Scientist: The target, excinuclease ABC subunit C from Bacteroidota, offers a site where hydrophobic side chains lie among glutamates and a few basic residues. How does a nanobody cover the greasy parts while satisfying the charges?

The target sequence is: MFVAYIIRSQVDKSYYIGHSSDIHKRLEYHNLGLSKYTSKKIPWELVYIEIFQNKKEANHRELFLKKQRNRSFYTRLISTDSNQIHLIEREEF

The starting nanobody is: EVQLVESGGGVVQPGRSLRLSCAASGFRLFFFYMHWVRQAPGKGLEWIGNILAAGFIEYNPSLKSLVTISRDDSTNTLYLQMNSLRAEDTAIYYCARNGIGGENIPGDISGLDSWGKGTLVTVSS

Predicted complex (target, then binder):
């Protein structure tokens, strides 16, 4: 299982987009300050996920989302049905 | 189903310490802002603080010296440590979860979508 995700900085509400096979470990990695691009704006909150069966699809979605480079687009996307974030409420996630 | 169950309340003498627990099920605490809120008899809800990870904790300034929030992700349990308890700390204590994708605003309880039933703490000689 792979996800394309968006996290939101609690410092300035900026967005960062990525993909991961383990979103729990990835979010921990960001919030430990181990990523060059996210370390100055910790903590980060997970606000968007889309689930894919393979890494190629998740990476493709990540690149598409990054190319938008538009805060209003991300804010709107988070509120749409494409956001599968409700699935993190399941224990197996 | 999302459930939050507080425990550890009871009668305690002034000046003593108490640790409350909040057992979460149906979701992983790791992904959410979690909050402690209390309600003294005859009073409104008072926000105590929140936590989004071991190092990212915010407190009500008036309570900061008395409380410590922590969590154990391996047991999916949230904690509230209270020290030097006073009679005015008598209250029902609730844990609550920030809504999915909701904005975390310190002190603002309007965005909390899941609440426990509470645990009563009585500070009395």
């Amino acid at each position: 299982m792979f996800v394309a995700y968006i996290i939101r900085s609690q410092v300035d509400k900026s967005y960062y987009i990525g993909h991961s096979s383990d979103i729990h470990k990835r979010l921990e990695y960001h919030n430990l300050g181990l990523s060059k691009y996210t370390s100055k704006k910790i903590p980060w909150e997970l606000v968007y996920i889309e689930i894919f069966q393979n890494k190629k699809e998740a990476n493709h979605r990540e690149l598409f989302l990054k190319k938008q480079r538009n805060r209003s687009f991300y804010t709107r996307l988070i509120s749409t049905d494409s956001n599968q974030i409700h699935l993190i409420e399941r224990e197996e996630f | 189903e999302v459930q939050l169950v507080e425990s550890g309340g009871g009668v305690v003498q002034p000046g003593r310490s108490l640790r409350l627990s909040c057992a979460a099920s149906g979701f992983r605490l790791f992904f959410f802002y979690m909050h402690w809120v209390r309600q003294a008899p005859g009073k409104g809800l008072e926000w105590i603080g929140n936590i989004l990870a071991a190092g990212f904790i915010e407190y009500n300034p008036s309570l900061k010296s008395l409380v410590t929030i922590s969590r154990d992700d391996s047991t999916n349990t949230l904690y509230l440590q209270m020290n030097s308890l006073r009679a005015e700390d008598t209250a029902i204590y609730y844990c609550a979860r920030n809504g999915i994708g909701g904005e975390n605003i310190p002190g603002d309880i309007s965005g909390l979508d899941s609440w426990g039933k509470g645990t009563l703490v009585t500070v009395s000689s």

Colleague: Every structure and binding outcome here comes from prediction, and none from measurement. Mutations are all in the binder, and numbering runs sequentially along each chain, without an antibody scheme.

Scientist: Does the F32M mutant bind less well than the starting sequence?

Colleague: Yes, less well by prediction. Phe32 in CDR1 rests against target Ile88, and the mutant has no reliable pose. Flexible methionine may be a poor substitute for a rigid ring.

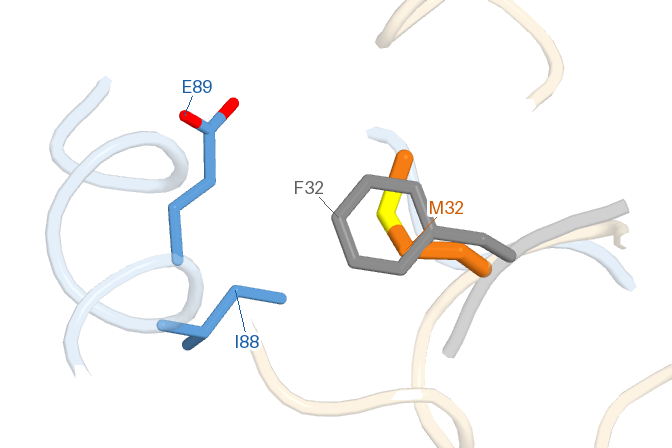
F32M beside target Ile88 and Glu89, with the old side chain gray, the new one orange and target residues blue. Throughout, dashed lines are the polar contacts of just the one model drawn; the text counts only contacts that most of the models share.

Scientist: Would you call Y33S a stronger or weaker binder?

Colleague: Neither; the prediction is comparable. Tyr33 in CDR1 lies against target Gln10 and Glu45. Serine is much shorter, but its placement is uncertain, so the tolerance is unexplained. Only improvements enter the parent sequence, so tyrosine stays.

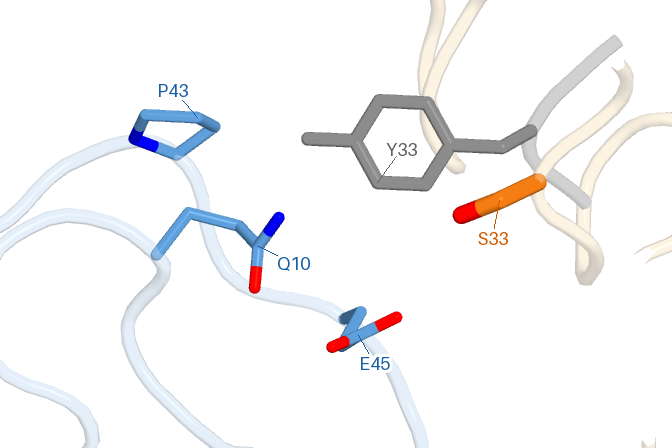
Y33S with target Gln10, Pro43 and Glu45.

Scientist: Rank F30L against the parent sequence: which binds more strongly?

Colleague: The parent, as modelled. Phe30 in CDR1 covers His24, Leu27 and Glu28 on a target helix. The mutant cannot be placed confidently, but leucine may be too small for that surface.

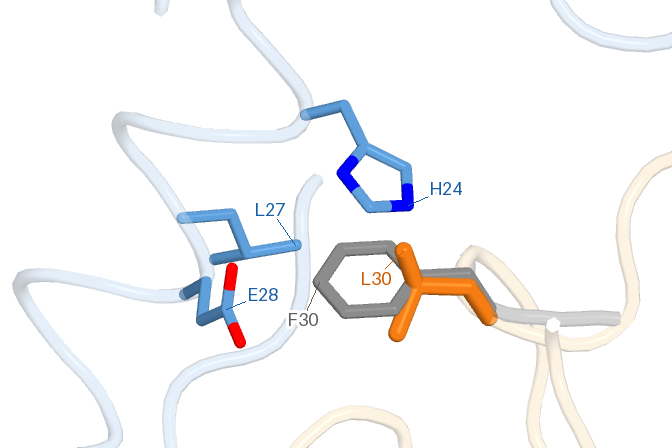
F30L laid onto the earlier design's pose, with target His24, Leu27 and Glu28.

Scientist: What's the verdict on F31L/G101Y?

Colleague: Unfavorable: weaker predicted binding. Binder Phe31 nestles among target Ile23, His24, Leu27, Leu46 and Ile88, while Gly101 in CDR3 grazes target Arg8. No dependable pose emerges. Underfilling that largely hydrophobic patch or crowding CDR3 could be responsible.

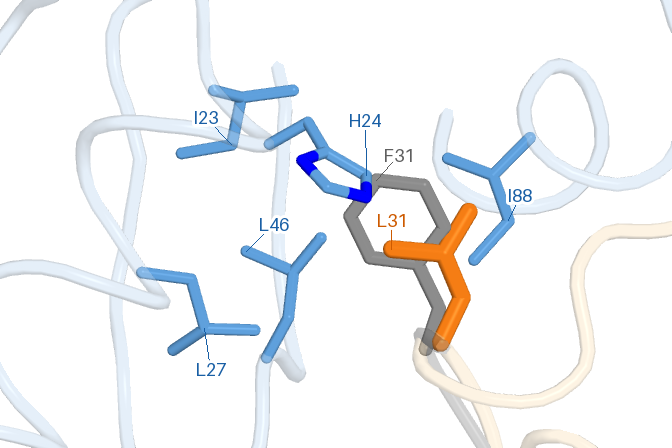
F31L laid onto the earlier design's pose, with target Ile23, His24, Leu27, Leu46 and Ile88.

Scientist: Does R97K lose or gain affinity?

Colleague: Neither, by prediction. Arg97 in CDR3 forms a salt bridge with target Glu89. Lysine keeps the positive charge, which may suffice, though its pose is unresolved.

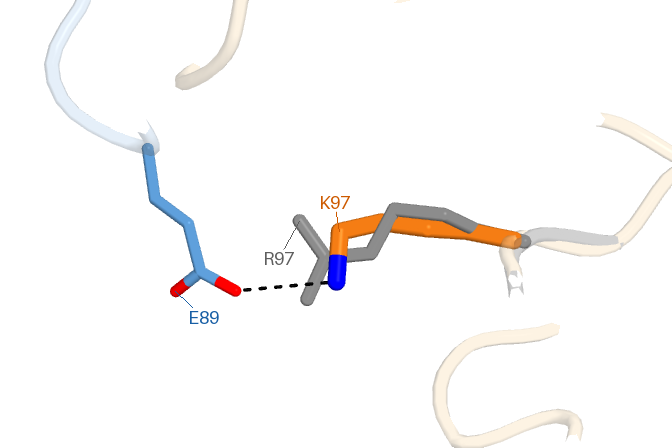
R97K with target Glu89.

Scientist: Does G26A improve recognition of the target?

Colleague: No, computed recognition is unaffected. The backbone of Gly26 in CDR1 hydrogen-bonds to target Glu91, whereas alanine merely brushes target Glu89. Binder Ile100 also leaves Glu89, while binder Ala54 gains contact with target Asn31, perhaps compensating.

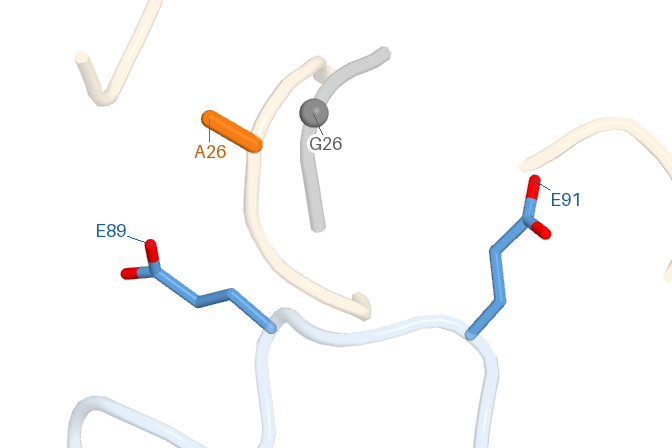
G26A with target Glu89 and Glu91.

Scientist: Does G55R/E103G bind less well than the parent?

Colleague: No, it is predicted to bind better, and becomes the parent sequence. Arg55 in CDR2 skims target Asn31 and Leu32, where glycine had no lasting contact. In CDR3, removing Glu103 gives up packing against target Lys13. Both changes make the binder more positive, which may suit this glutamate-rich site, but neither can be credited alone.

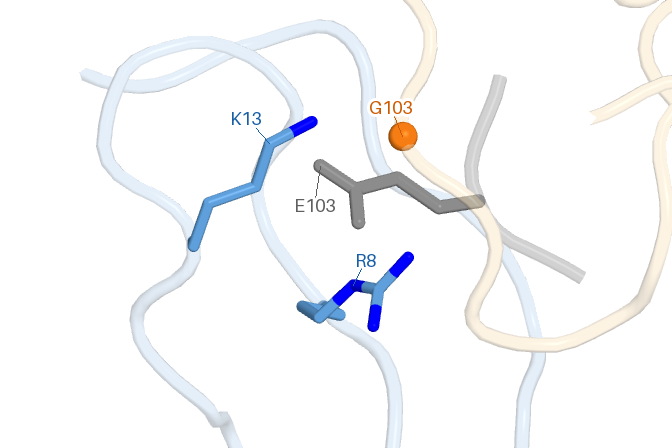
E103G with target Arg8 and Lys13.

Scientist: Would F27H make a stronger or weaker binder?

Colleague: Neither; it is modelled as comparable. Either ring at this CDR1 position lies against target Glu89, and histidine shows a hydrogen bond between their backbones. Binder Tyr33 gains packing with target Glu45, while binder Leu52 loses target Pro43.

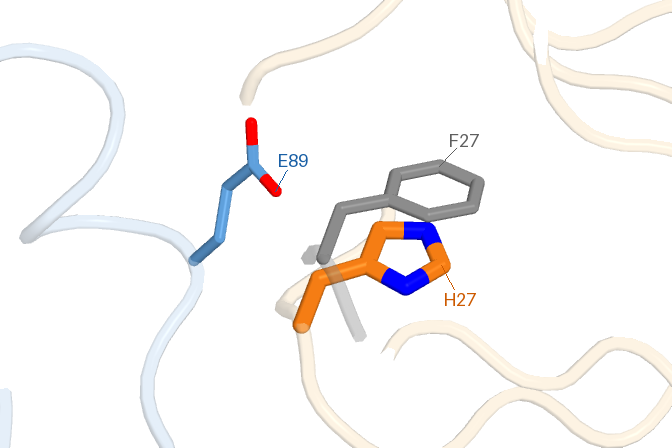
F27H with target Glu89.

Scientist: Which binds more strongly, L52K/N98D or the parent?

Colleague: The parent, by a wide predicted margin. Leu52 in CDR2 sits against target Pro43, and Asn98 in CDR3 just reaches target Glu45. The mutant has no trustworthy pose. Charging a hydrophobic contact could hurt, as could putting aspartate near glutamate.

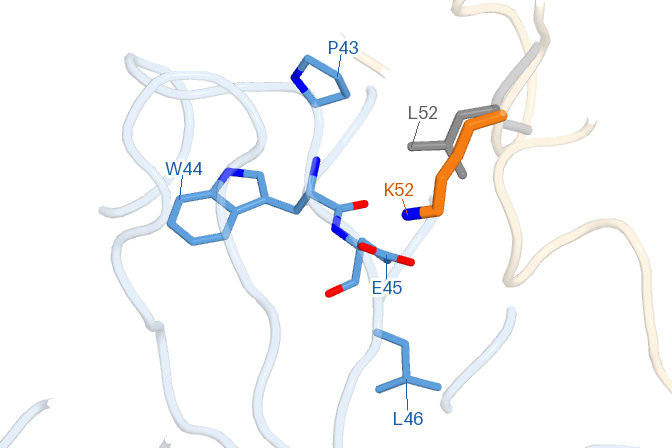
L52K laid onto the earlier design's pose, with target Pro43, Trp44, Glu45 and Leu46.

Scientist: What's the verdict on A54P?

Colleague: Favorable: stronger predicted binding, so it joins the parent sequence. Neither residue at this CDR2 position steadily touches the target. Binder Gly26 and Tyr33 gain hydrogen bonds to target Glu91 and Gln10 respectively, while binder Phe56 leaves target Asn31. Proline may act indirectly by stiffening the loop.

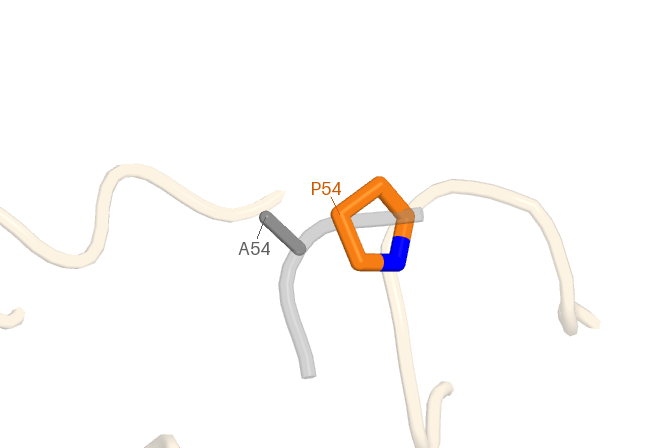
A54P, with no target residue close enough to draw.

Scientist: Does R28K lose or gain affinity?

Colleague: Neither gain nor loss is predicted, so arginine stays. Arg28 in CDR1 lightly touches target Ile88, Glu91 and Phe93. Lysine hydrogen-bonds to the backbone of that phenylalanine and keeps the charge, with no evident net benefit.

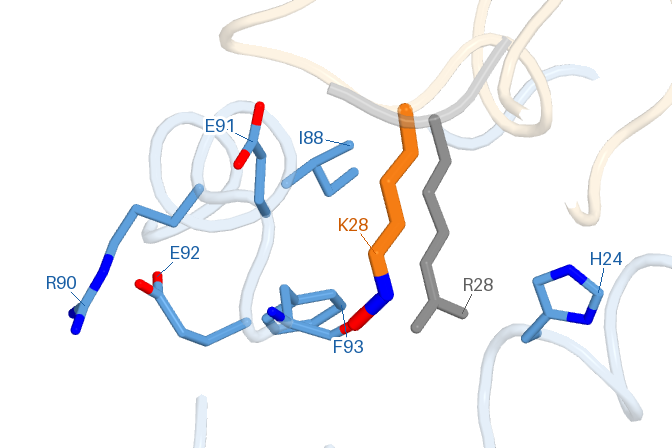
R28K with target His24, Ile88, Arg90, Glu91, Glu92 and Phe93.

Scientist: Does F30I/G103E improve recognition?

Colleague: No, predicted recognition worsens greatly, and the pose is uncertain. Branched isoleucine replaces the ring covering target His24, Leu27 and Glu28. Glutamate restores a negative charge where binder Gly103 grazes target Arg8, Gln10 and Glu45. Either could contribute.

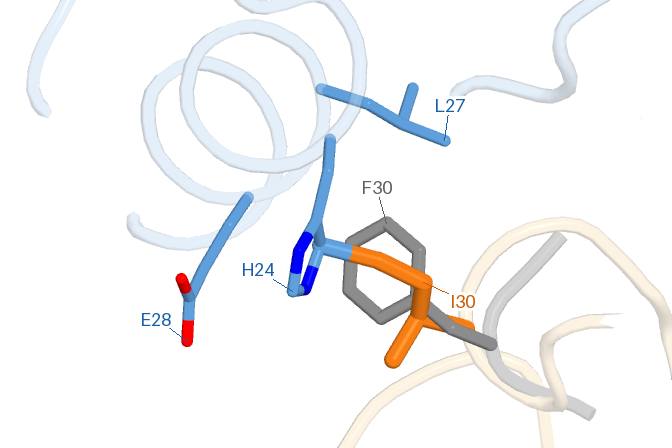
F30I with target His24, Leu27 and Glu28.

Scientist: Does Y33F bind less well than the parent?

Colleague: Yes, less well as modelled. The ring still meets target Glu45 but loses its packing and hydrogen bond with target Gln10, amid other contact shifts. The hydroxyl seems useful in this parent. Serine was tolerated in the starting sequence, which lacked that bond.

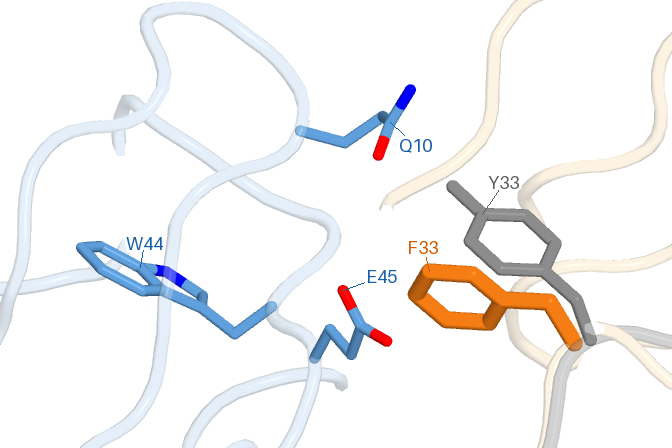
Y33F with target Gln10, Trp44 and Glu45.

Scientist: Would you call N98G stronger or weaker?

Colleague: Far weaker, by prediction. Binder Asn98 has no persistent target contact here, and the mutant cannot be placed reliably, so contacts don't explain the loss.

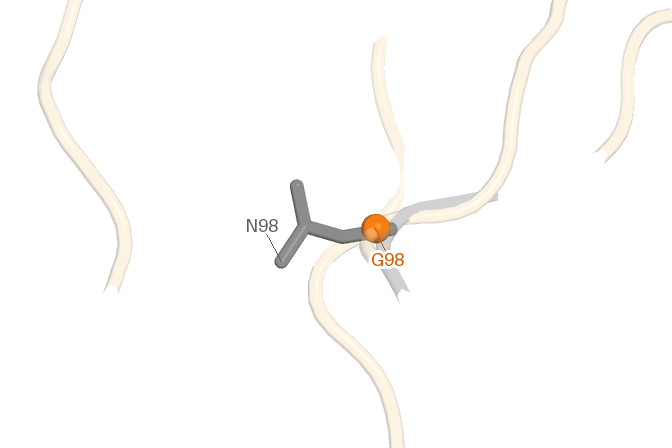
N98G, with no target residue near enough to show.

Scientist: How does E58N rank against the parent?

Colleague: They look equivalent in the predictions. Neither residue at this CDR2 position engages the target steadily, though binder Ile100 loses contact with target Ile88. Removing a negative charge evidently doesn't help everywhere.

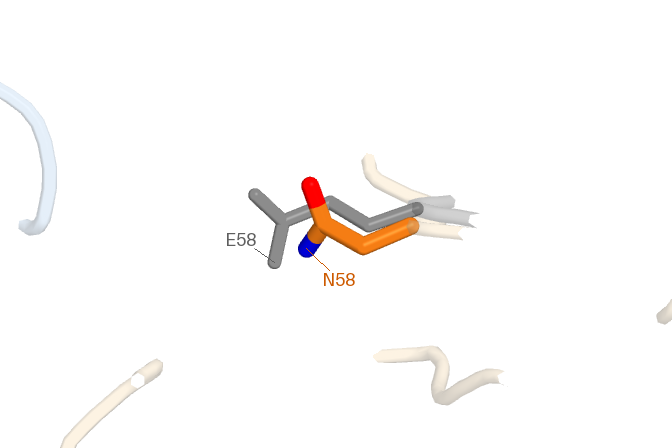
E58N, with no target residue close enough to draw.

Scientist: What's the verdict on R28K/G102K?

Colleague: Favorable: stronger computed binding, and both carry forward. Binder Lys28 replaces arginine's glancing contacts with hydrogen bonds to the backbones of target Glu91 and Phe93, and leans on Glu91. Binder Phe27 gains a backbone bond with target Glu89. Lys102 in CDR3, like glycine, only brushes target Arg8 and Glu45. Since R28K alone was neutral, G102K appears to matter, by itself or together with it.

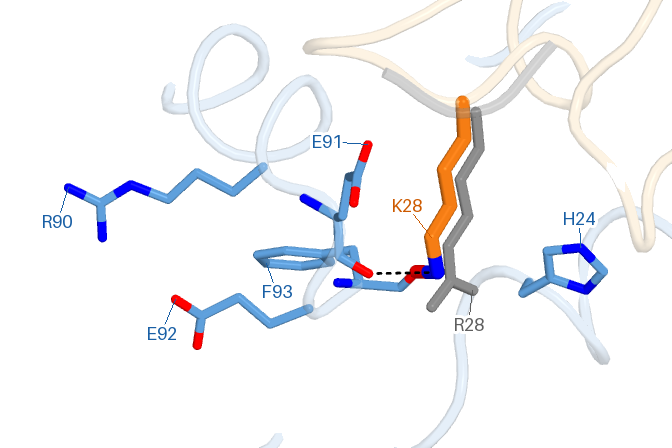
R28K with target His24, Arg90, Glu91, Glu92 and Phe93.

Scientist: Does N98G lose or gain affinity on this parent?

Colleague: It gains greatly in predicted affinity and is kept. Position 98 still makes no steady contact. However, the backbone of binder Gly26 gains hydrogen bonds with target Glu92 and the Glu91 backbone, and binder Arg97 bonds to the backbone of target Glu89. Binder Phe27 releases Glu89, and binder Lys28 stops leaning on Glu91. Only R28K/G102K separates this from the earlier N98G mutant, so glycine may allow a rearrangement that pays off only in that background.

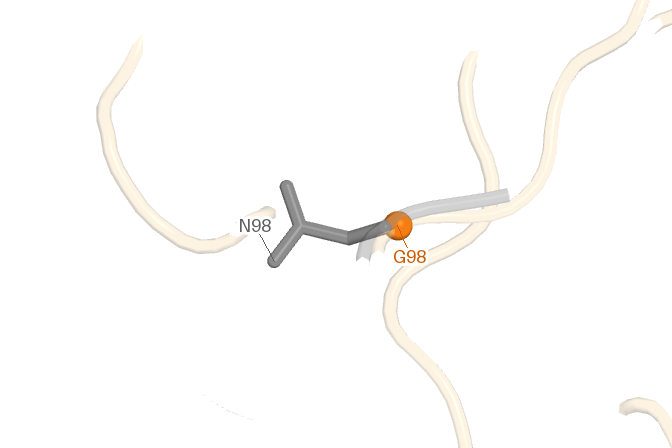
N98G, with no target residue within drawing range.

Scientist: Does G99E improve recognition?

Colleague: No, modelled recognition worsens. Either residue at this CDR3 position grazes target Glu45, so glutamate may be repelled. Binder Arg97 regains its salt bridge, but binder Gly26 loses its bonds to target Glu91 and Glu92.

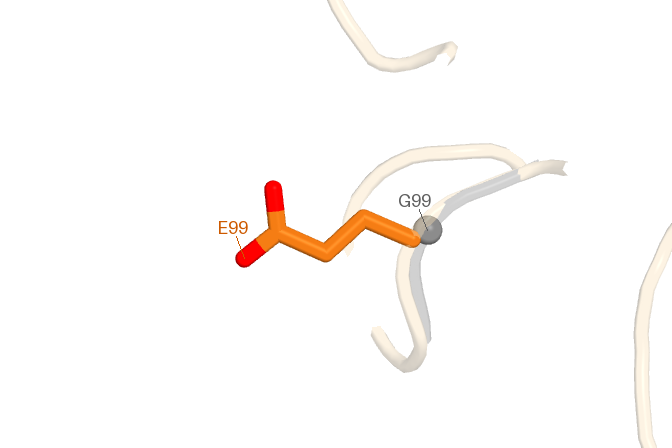
G99E, with no target residue near enough to show.

Scientist: Does G101D/N104H bind less well than the parent?

Colleague: Yes, far less well by prediction. In CDR3, the Gly101 backbone hydrogen-bonds to target Glu45, and Asn104 to target Gln10. Both bonds vanish: aspartate merely skims target Arg8, and histidine's backbone bonds to target Lys13. Binder Gly26 loses its bonds too. Repulsion from Glu45 is plausible, but the two mutations' effects can't be separated.

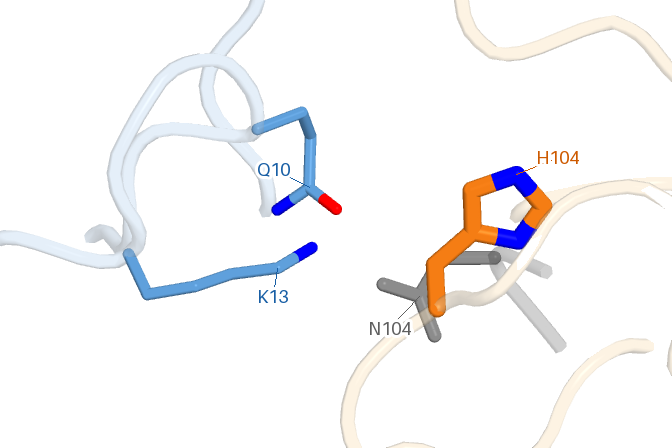
N104H with target Gln10 and Lys13.

Scientist: Which design is best overall?

Colleague: The one carrying R28K/A54P/G55R/N98G/G102K/E103G. It is predicted to bind far better than the start, with a confidently modelled interface.

Its sequence is: EVQLVESGGGVVQPGRSLRLSCAASGFKLFFFYMHWVRQAPGKGLEWIGNILAPRFIEYNPSLKSLVTISRDDSTNTLYLQMNSLRAEDTAIYYCARGGIGKGNIPGDISGLDSWGKGTLVTVSS

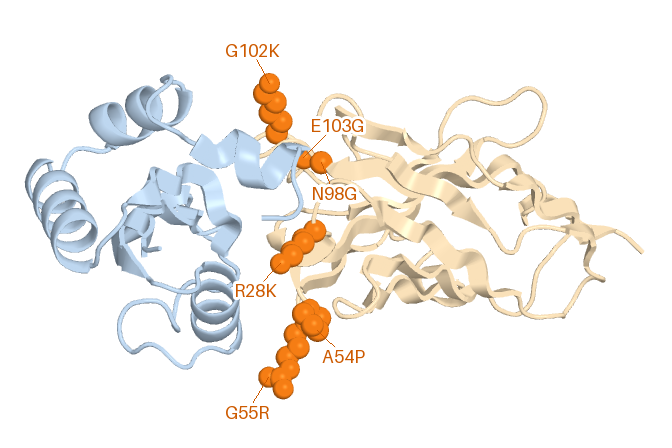
The final complex, with the target pale blue, the binder pale orange and side chains that differ from the start as orange spheres.

Scientist: What does this target want from a binder?

Colleague: The predictions favor an aromatic CDR1: Phe30 and Phe31 against the target helix bearing His24 and Leu27, Phe32 on target Ile88 and Glu89, and Tyr33 hydrogen-bonding to target Gln10. Hydrophobic Leu52 and Phe56 in CDR2 cover the target loop around Pro43, and binder Ile100 meets target Val47 and Glu89.

Around that core, they favor hydrogen bonds from binder Gly26 and the basic residues at 28 and 97 to the target's Glu89 to Phe93 stretch, and from binder Gly101 and Asn104 to target Glu45 and Gln10. Binder Pro54 and Gly98 seem to help indirectly, the latter only with R28K/G102K present. The predictions argue against replacing the rings at 30 to 32 with aliphatic side chains, or adding acidic residues to CDR3 near target Glu45, though much of that evidence comes from paired mutations.